User: The target is a DUF3343 domain-containing protein from Heliomicrobium: MITFLSPQEAMAAEDRLKAETICCLVVPTPRELGEGCGLSIRIFPGDVERCRGVLGKGSIKARFYAWNGQTAHWREIFGEKPLHLLPGREKC

The starting binder is an antibody Fv: VH: EVQLVESGPGLVQPSQSLSITCTVSGFSLTDYAVHWVRQSPGKGLEWLGVILSLGFTFYNAAFISRLSITKDNSKSQVFFKMNSLQPNDTAVYYCDRALKGGFYIEYWGQGTLVTVSA VL: DVLMTQSPLSLPVSLGDQASISCRSSQTLELSDGSSAVEWYLQKPGQSPKLLIYKASNRAYGVPDRFSGSGSGTDFTLKISRVEAEDLGVYYCFQSFQFPLTFGGGTKLEIK

Predicted structure:
Amino acid sequence: MITFLSPQEAMAAEDRLKAETICCLVVPTPRELGEGCGLSIRIFPGDVERCRGVLGKGSIKARFYAWNGQTAHWREIFGEKPLHLLPGREKC
Amino acid sequence: EVQLVESGPGLVQPSQSLSITCTVSGFSLTDYAVHWVRQSPGKGLEWLGVILSLGFTFYNAAFISRLSITKDNSKSQVFFKMNSLQPNDTAVYYCDRALKGGFYIEYWGQGTLVTVSA
Amino acid sequence: DVLMTQSPLSLPVSLGDQASISCRSSQTLELSDGSSAVEWYLQKPGQSPKLLIYKASNRAYGVPDRFSGSGSGTDFTLKISRVEAEDLGVYYCFQSFQFPLTFGGGTKLEIK
């Protein structure tokens, strides 16, 4: 899950990610992550570092979260190592 | 050519429901968000809500209890329904297309005047 | 909600004058790339609003270069370097930064 400061940035990010053929889905921001009503992007866990690169080139600041199925909570992910939270990838 | 055309009832009696159909052409509803905005002498321009390309909706909190926005992508139509109209709901109602890859309103429909009789 | 406050409410001008319209937001509208989520629209009599400026300073397609937008943070300005008859109407600022999206009250540009 990728979160943004503004719906404007979420829509710009979707456009850039789709231009790079990255599977992504714009969704309402989960309340757990919410700073009010907002838009976020769902991605496959394996695409996290690629998305950081694409959004960084676009000067779009974003926060990345991984779903923890055991705790049923989002956890912010930082740093360089890929996080593989689930085996396999969902189709777009 | 991008076009949005609102079709509404013109006159509504108090406490009744308003239904407006927005017919779009020149773009796909699967690619763009559509906003609804109204304009009245008393309150100027008011943003009412938006339907996103995937069908998620966001409403202005002042209207959320009585407003529903839906669409049919295959018919290129967006549907606006507002319940419990009162005379101060008299306005020109617009459906508007957002910019692709952005969120601001790029194209406005012609607008449809809705009058709620006193 | 973000309050958008325009001034003046009415701006009488002579043709060929420079015009300047102010819009102030109740909070910052700055995006992470340094731009601002502010738009300007012109509504001519009997017409729907039309986009002039997006992200505070970018002219929309087909908008003459006598229109310019500037500002950041909470203060935004639309300038018309030489007012022409087709520029007359009501100008609205708009924020697209957060829900609910909100408009300014409008500024009527009219002939003295």
């Amino acid at each position: 899950m990728i979160t943004f400061l503004s719906p404007q940035e979420a829509m710009a990010a979707e456009d850039r990610l789709k231009a790079e053929t990255i599977c992504c889905l714009v969704v309402p921001t989960p309340r757990e992550l919410g700073e009010g009503c907002g838009l976020s992007i769902r991605i496959f866990p394996g695409d996290v570092e690629r998305c950081r690169g694409v959004l960084g080139k676009g000067s779009i600041k974003a926060r990345f979260y991984a779903w923890n199925g055991q705790t049923a909570h989002w956890r912010e992910i930082f740093g360089e190592k890929p996080l593989h939270l689930l085996p396999g990838r969902e189709k777009c | 050519e991008v076009q949005l055309v609102e079709s509404g009832p013109g006159l509504v009696q108090p406490s009744q429901s308003l239904s407006i159909t927005c017919t779009v052409s020149g773009f796909s509803l699967t690619d763009y968000a559509v906003h609804w905005v109204r304009q009245s002498p008393g309150k100027g321009l008011e943003w009412l809500g938006v339907i996103l390309s995937l069908g998620f909706t966001f409403y202005n909190a002042a209207f959320i209890s009585r407003l529903s926005i839906t669409k049919d992508n295959s018919k290129s139509q967006v549907f606006f329904k507002m319940n419990s109209l009162q005379p101060n709901d008299t306005a020109v109602y617009y459906c508007d297309r957002a910019l692709k890859g952005g969120f601001y309103i790029e194209y406005w429909g012609q607008g449809t005047l809705v009058t709620v009789s006193a | 909600d973000v309050l958008m406050t325009q001034s003046p409410l009415s701006l009488p001008v002579s043709l060929g004058d420079q015009a300047s319209i102010s819009c102030r937001s109740s909070q910052t509208l700055e995006l992470s790339d340094g731009s601002s989520a502010v738009e300007w629209y012109l509504q001519k009599p009997g017409q729907s609003p039309k986009l002039l400026i997006y992200k505070a300073s970018n002219r929309a397609y087909g908008v003459p270069d006598r229109f310019s937008g500037s500002g950041s943070g909470t203060d935004f300005t639309l300038k018309i370097s030489r007012v022409e008859a087709e520029d007359l109407g009501v100008y609205y600022c708009f924020q697209s930064f957060q829900f609910p999206l909100t408009f300014g009250g409008g500024t009527k540009l009219e002939i003295k």

Where do they meet?

Reply: The heavy chain covers a hydrophobic patch of Leu25, Val27, Pro28, Cys37 and Leu39. Both chains reach the helix running from Pro7, and the light chain also meets loops around Ser6 and Lys61. Binder residues carry H: or L:, target residues have no prefix, and numbering is sequential along each chain. All structures and binding effects here are computed estimates that only experiments could confirm.

User: L:Phe99 rests against Pro7 and Cys37. Does L:F99M bring stronger binding than the starting design?

Reply: Yes, stronger binding is predicted, making this the best design so far. Methionine only grazes those residues, while H:Lys100 gains a salt bridge to Asp15 and H:Phe103 leaves Met11. The flexible side chain may let the interface settle differently.

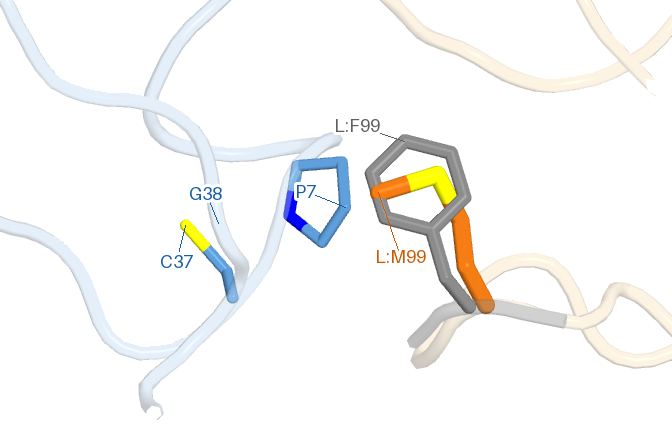
L:F99M beside Pro7, Cys37 and Gly38, with the old side chain gray, the new one orange and target residues blue. Here and below, any dashes link polar atoms that lie close in one sampled model; only those that persist from model to model count as bonds in the text.

User: H:Phe58 lies against Pro28 and Leu39. Does the H:F58L variant hold the target more tightly?

Reply: Seemingly not; its modelled grip loosens. Leucine keeps Leu39 but loses Pro28, and the Asp15 salt bridge goes, despite added contacts to Met11 and Gly38 elsewhere. Leucine is probably too small to span this patch.

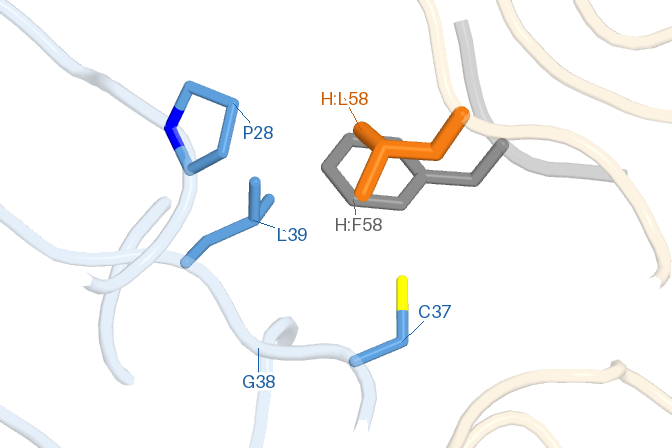
H:F58L with Pro28, Cys37, Gly38 and Leu39.

User: L:Ser32 hydrogen-bonds to Glu9 and the backbones of Ser59 and Lys61. What does L:S32F do to affinity?

Reply: It lowers predicted affinity. The backbone bond to Glu9 survives, and the ring touches Glu9, Ser59, Ile60 and Lys61, but the other hydrogen bonds vanish, as does the Asp15 salt bridge. Added bulk apparently cannot replace a well-placed hydroxyl.

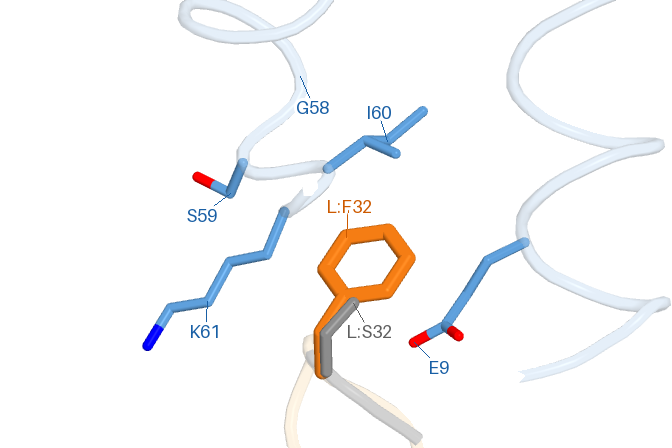
L:S32F near Glu9, Ser59, Ile60 and Lys61, with the old binder laid onto the new pose.

User: H:Lys100 pairs with Asp15, while L:Phe97 covers Leu5 and Ser6 and makes a backbone hydrogen bond to Ser6. What would you expect from H:K100R + L:F97L?

Reply: Probably weaker binding. Arginine hardly reaches Asp15, and leucine still touches Ser6 but loses Leu5 and the hydrogen bond. Either substitution could be responsible.

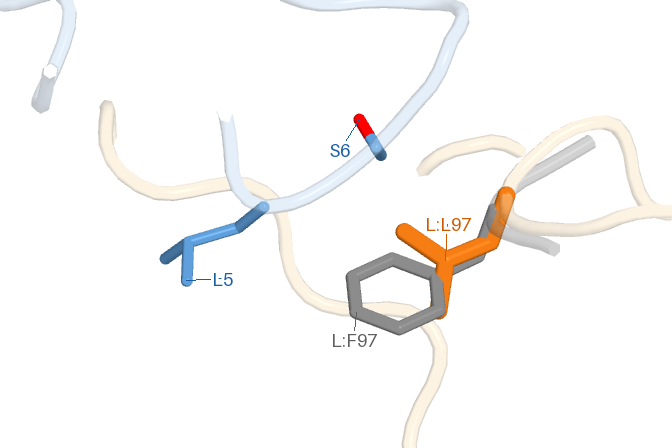
L:F97L with Leu5 and Ser6.

User: H:Phe58 contacts Pro28 and Leu39, and L:Ser96 hydrogen-bonds to Gln8. Does H:F58W + L:S96G strengthen binding?

Reply: No, predicted binding weakens greatly, and the complex has no reliable arrangement. Tryptophan may crowd the patch, and glycine removes a hydroxyl and may loosen its loop, but their effects cannot be separated.

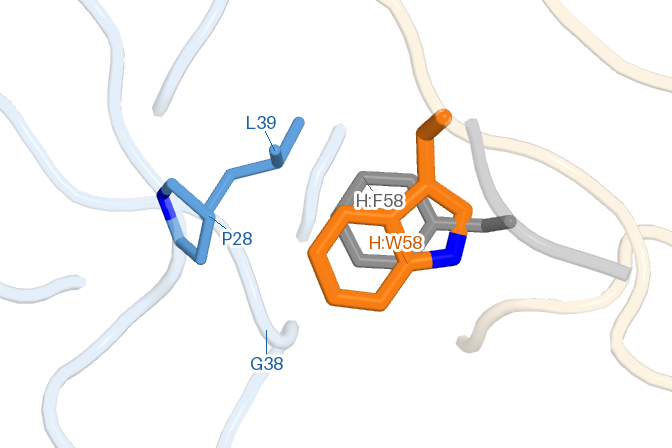
H:F58W with Pro28, Gly38 and Leu39.

User: Does L:S32Y, replacing the serine bonded to Glu9, Ser59 and Lys61, give a tighter hold?

Reply: Seemingly not; the computed hold is looser. Tyrosine touches Leu5, Glu9 and Lys61, but keeps only the backbone bond to Glu9. Its hydroxyl likely sits too far out to stand in for serine's.

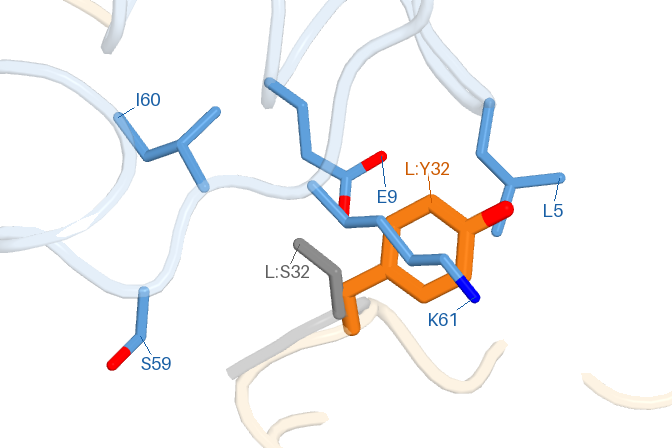
L:S32Y with Leu5, Glu9, Ser59, Ile60 and Lys61.

User: What does L:F97Y, at the ring covering Leu5 and Ser6, do to affinity?

Reply: Nothing meaningful; predicted affinity holds steady, so phenylalanine stays. Tyrosine keeps the contact and backbone bond with Ser6, though the Leu5 contact and Asp15 salt bridge drop away. Either ring seems acceptable, and that bridge appears dispensable here.

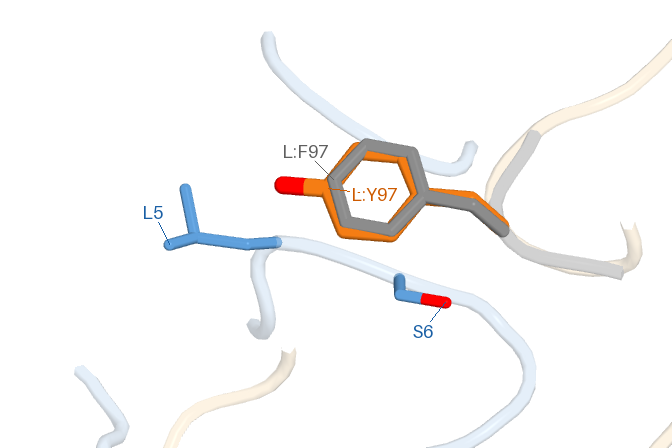
L:F97Y with Leu5 and Ser6.

User: L:Glu39 only brushes Gln8. What effect, if any, would you expect from L:E39D?

Reply: It probably weakens binding. The shorter aspartate makes no lasting target contact. H:Phe103 shifts from Gln8 toward Met11, H:Tyr104 meets Gln8, H:Leu52 leaves Leu39, and the Asp15 bridge breaks. Glutamate may help position the neighboring heavy-chain loop.

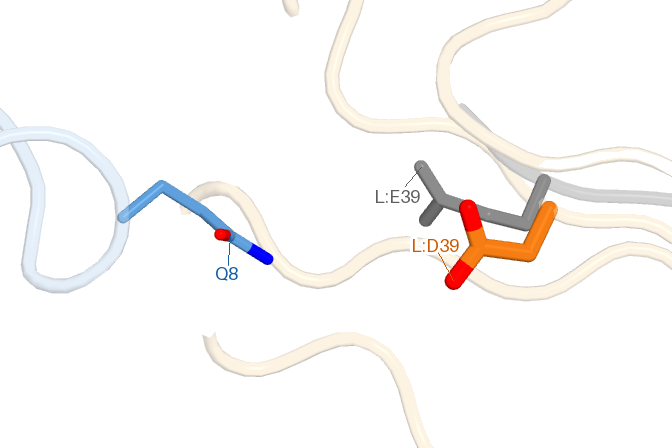
L:E39D with Gln8.

User: H:Leu99 has no persistent contact with the target. Does H:L99S bring stronger binding?

Reply: Yes, binding is predicted to strengthen, and this becomes the best design so far. Serine does not touch the target either. H:Phe103 regains Met11, while it and L:Ser96 lose contact with Gln8. These contacts do not explain the gain, which may come from the shape of CDR-H3.

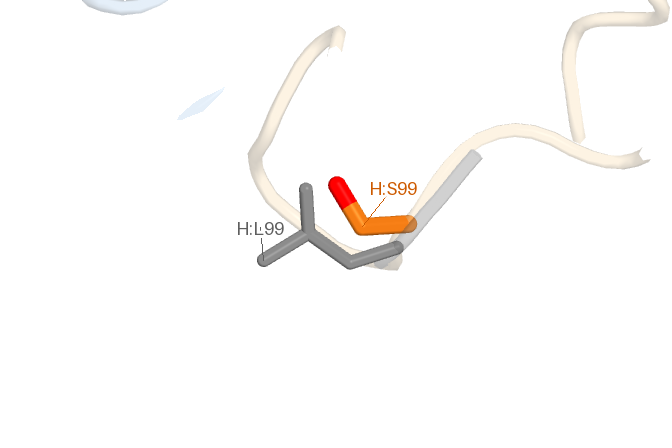
H:L99S, with no target residue close enough to draw.

User: H:Ala98 stays clear of the target, and L:Ser96 now just skims Ser6 and Gln8. Does the H:A98P + L:S96H variant hold on more tightly?

Reply: Seemingly yes, in the prediction, so both substitutions carry forward. Histidine presses against Gln8 and hydrogen-bonds to it. The H:Gly101 backbone also bonds to Gln8, while L:Ser32 loses its bond to Ser59. Proline makes no steady contact but might stiffen CDR-H3. Neither substitution can be credited alone.

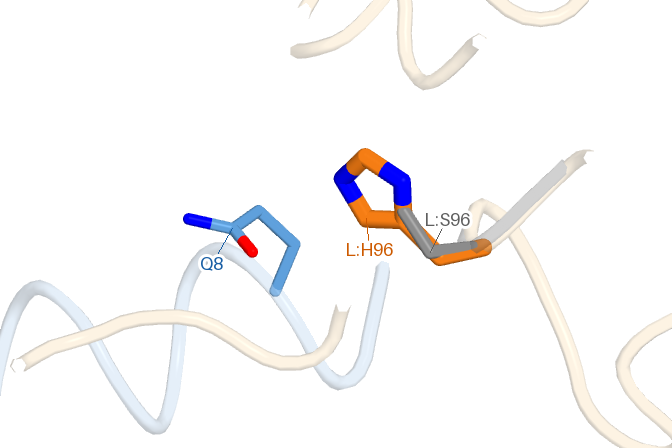
L:S96H with Gln8.

User: H:Phe58 now spans Pro28, Cys37 and Leu39, and the H:Gly101 backbone bonds to Gln8 and Ala12. What does H:F58Y + H:G101D do to affinity?

Reply: It lowers predicted affinity sharply, leaving the binder's placement uncertain. Tyrosine could bury a hydroxyl in a greasy patch, or aspartate could obstruct glycine's close approach to the helix. Both may contribute.

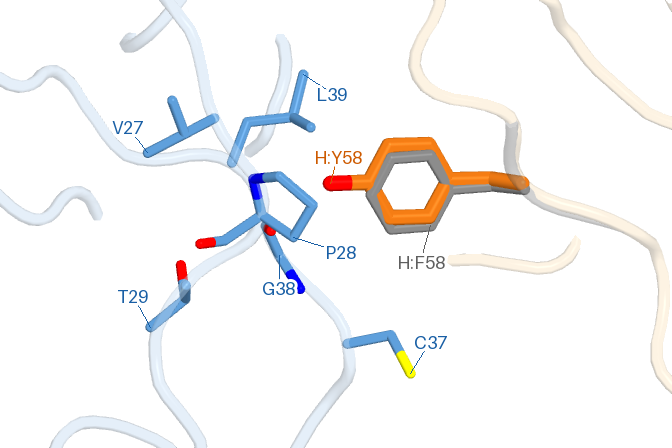
H:F58Y near Val27, Pro28, Cys37 and Leu39, with the variant laid onto the earlier design's pose.

User: H:Phe103 touches Pro7, Gln8, Met11 and Leu39, with a backbone bond to Gln8. With H:Phe58 on its neighboring patch, what would you expect from H:F58N + H:F103I?

Reply: Probably far weaker binding, and no dependable complex emerges. Asparagine is small and polar for that patch, and isoleucine lacks the ring's breadth. Each loss is plausible, but this variant isolates neither.

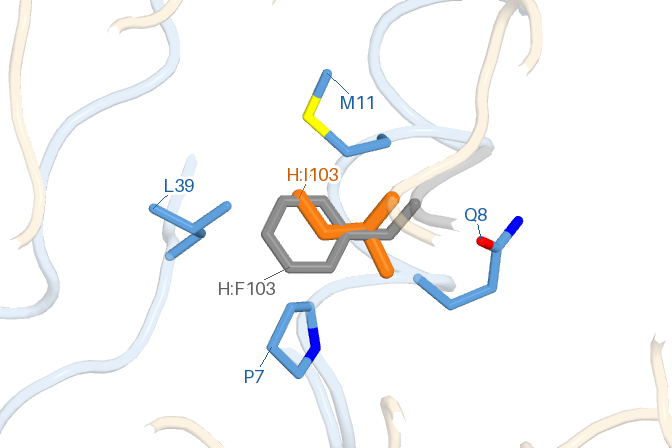
H:F103I with Pro7, Gln8, Met11 and Leu39.

User: H:Leu52 sits against Leu39. Does H:L52R make binding stronger?

Reply: No, computed binding falls steeply, with no trustworthy docking position. Arginine likely forces a long, charged side chain into hydrophobic surroundings with nothing to balance its charge.

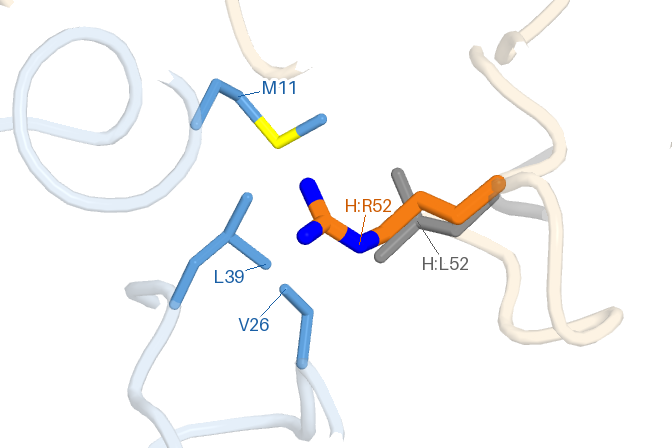
H:L52R near Met11, Val26 and Leu39, with the variant laid onto the earlier design's pose.

User: H:Ala33 makes no regular target contact. Does the H:A33L variant grip more tightly?

Reply: Seemingly yes; the predicted grip tightens, giving a new best design so far. Leucine reaches Met11, though L:Met99 loses Pro7. The longer nonpolar side chain probably fills space that alanine leaves empty.

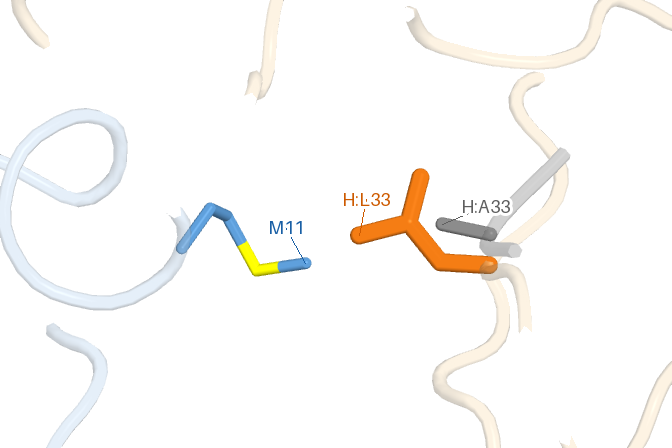
H:A33L with Met11.

User: L:Ser32 still bonds to Glu9 and the Lys61 backbone. What does L:S32E do to affinity?

Reply: It lowers modelled affinity drastically, and the binding arrangement becomes unreliable. Like the aromatic replacements, glutamate gives up the compact hydroxyl. It probably also repels Glu9, despite having Lys61 nearby.

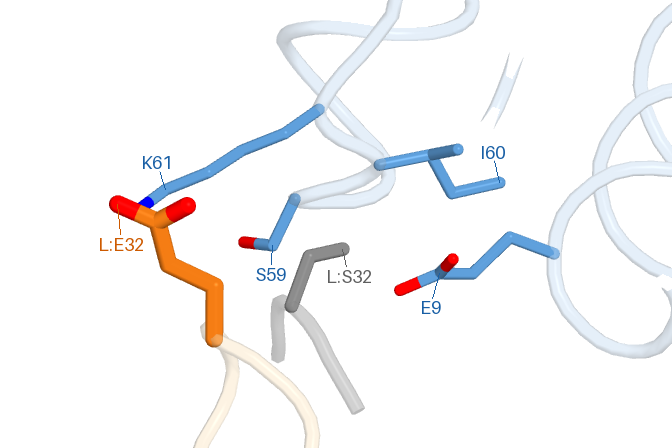
L:S32E near Glu9, Ser59, Ile60 and Lys61, with the variant laid onto the earlier design's pose.

User: H:Phe58 still covers Pro28, Cys37 and Leu39. What would you expect from H:F58L in this updated background?

Reply: Probably weaker binding again. This time leucine keeps Pro28 and Cys37 but loses Leu39. H:Leu52 picks up Val27 and Pro28, and L:Met99 picks up Gly38, apparently without compensating. In both backgrounds, leucine covers only part of what the ring does.

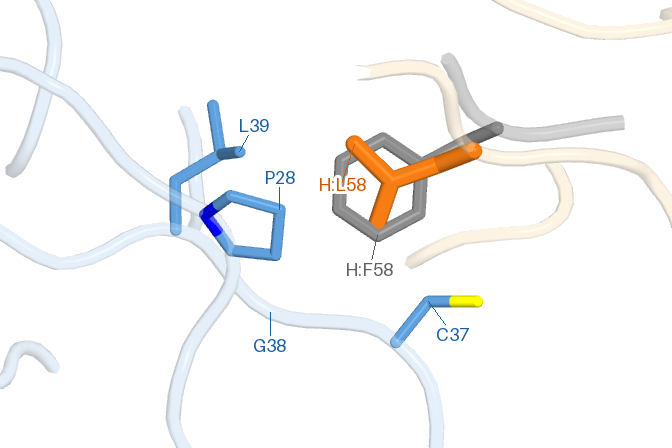
H:F58L with Pro28, Cys37, Gly38 and Leu39.

User: Which design is best overall?

Reply: The one carrying H:A33L + H:A98P + H:L99S + L:S96H + L:F99M. It is predicted to bind far better than the start, with a confidently modelled interface.

Its sequence is: VH: EVQLVESGPGLVQPSQSLSITCTVSGFSLTDYLVHWVRQSPGKGLEWLGVILSLGFTFYNAAFISRLSITKDNSKSQVFFKMNSLQPNDTAVYYCDRPSKGGFYIEYWGQGTLVTVSA VL: DVLMTQSPLSLPVSLGDQASISCRSSQTLELSDGSSAVEWYLQKPGQSPKLLIYKASNRAYGVPDRFSGSGSGTDFTLKISRVEAEDLGVYYCFQHFQMPLTFGGGTKLEIK

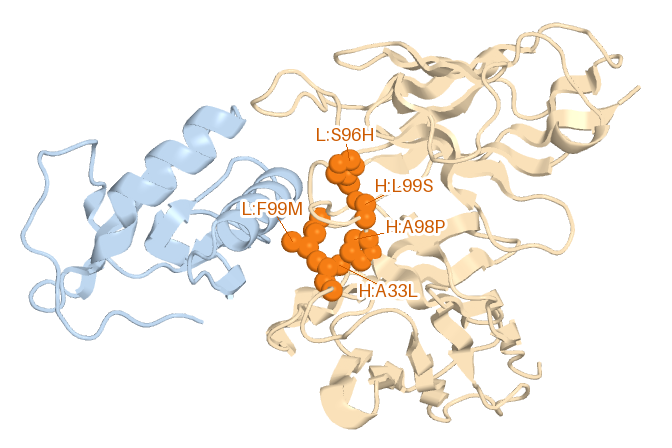
The whole final complex, with the target pale blue, the binder pale orange and side chains that differ from the start as orange spheres.

User: What does this target want from a binder?

Reply: The predictions favor nonpolar cover for the patch from Leu25 to Leu39, supplied by H:Leu52, H:Leu54, H:Phe56 and H:Phe58. They also favor H:Leu33 against Met11, with the H:Phe103 ring bridging the helix and Leu39.

Along the helix, the favored design places the H:Gly101 backbone against Gln8 and Ala12, L:His96 at Gln8 and H:Lys100 at Asp15, although several of these positions are varied only in pairs. Glu9 and Lys61 call for the small hydroxyl of L:Ser32, and Ser6 accepts either phenylalanine or tyrosine at L:97. Residues with little or no contact matter too: the predictions prefer L:Met99, H:Ser99 and L:Glu39, with H:Pro98 retained alongside L:His96.

They argue against arginine at H:52, bulk or negative charge at L:32, and shortening L:Glu39. Every variant replacing H:Phe58 is also predicted to bind less well, though only leucine appears there on its own.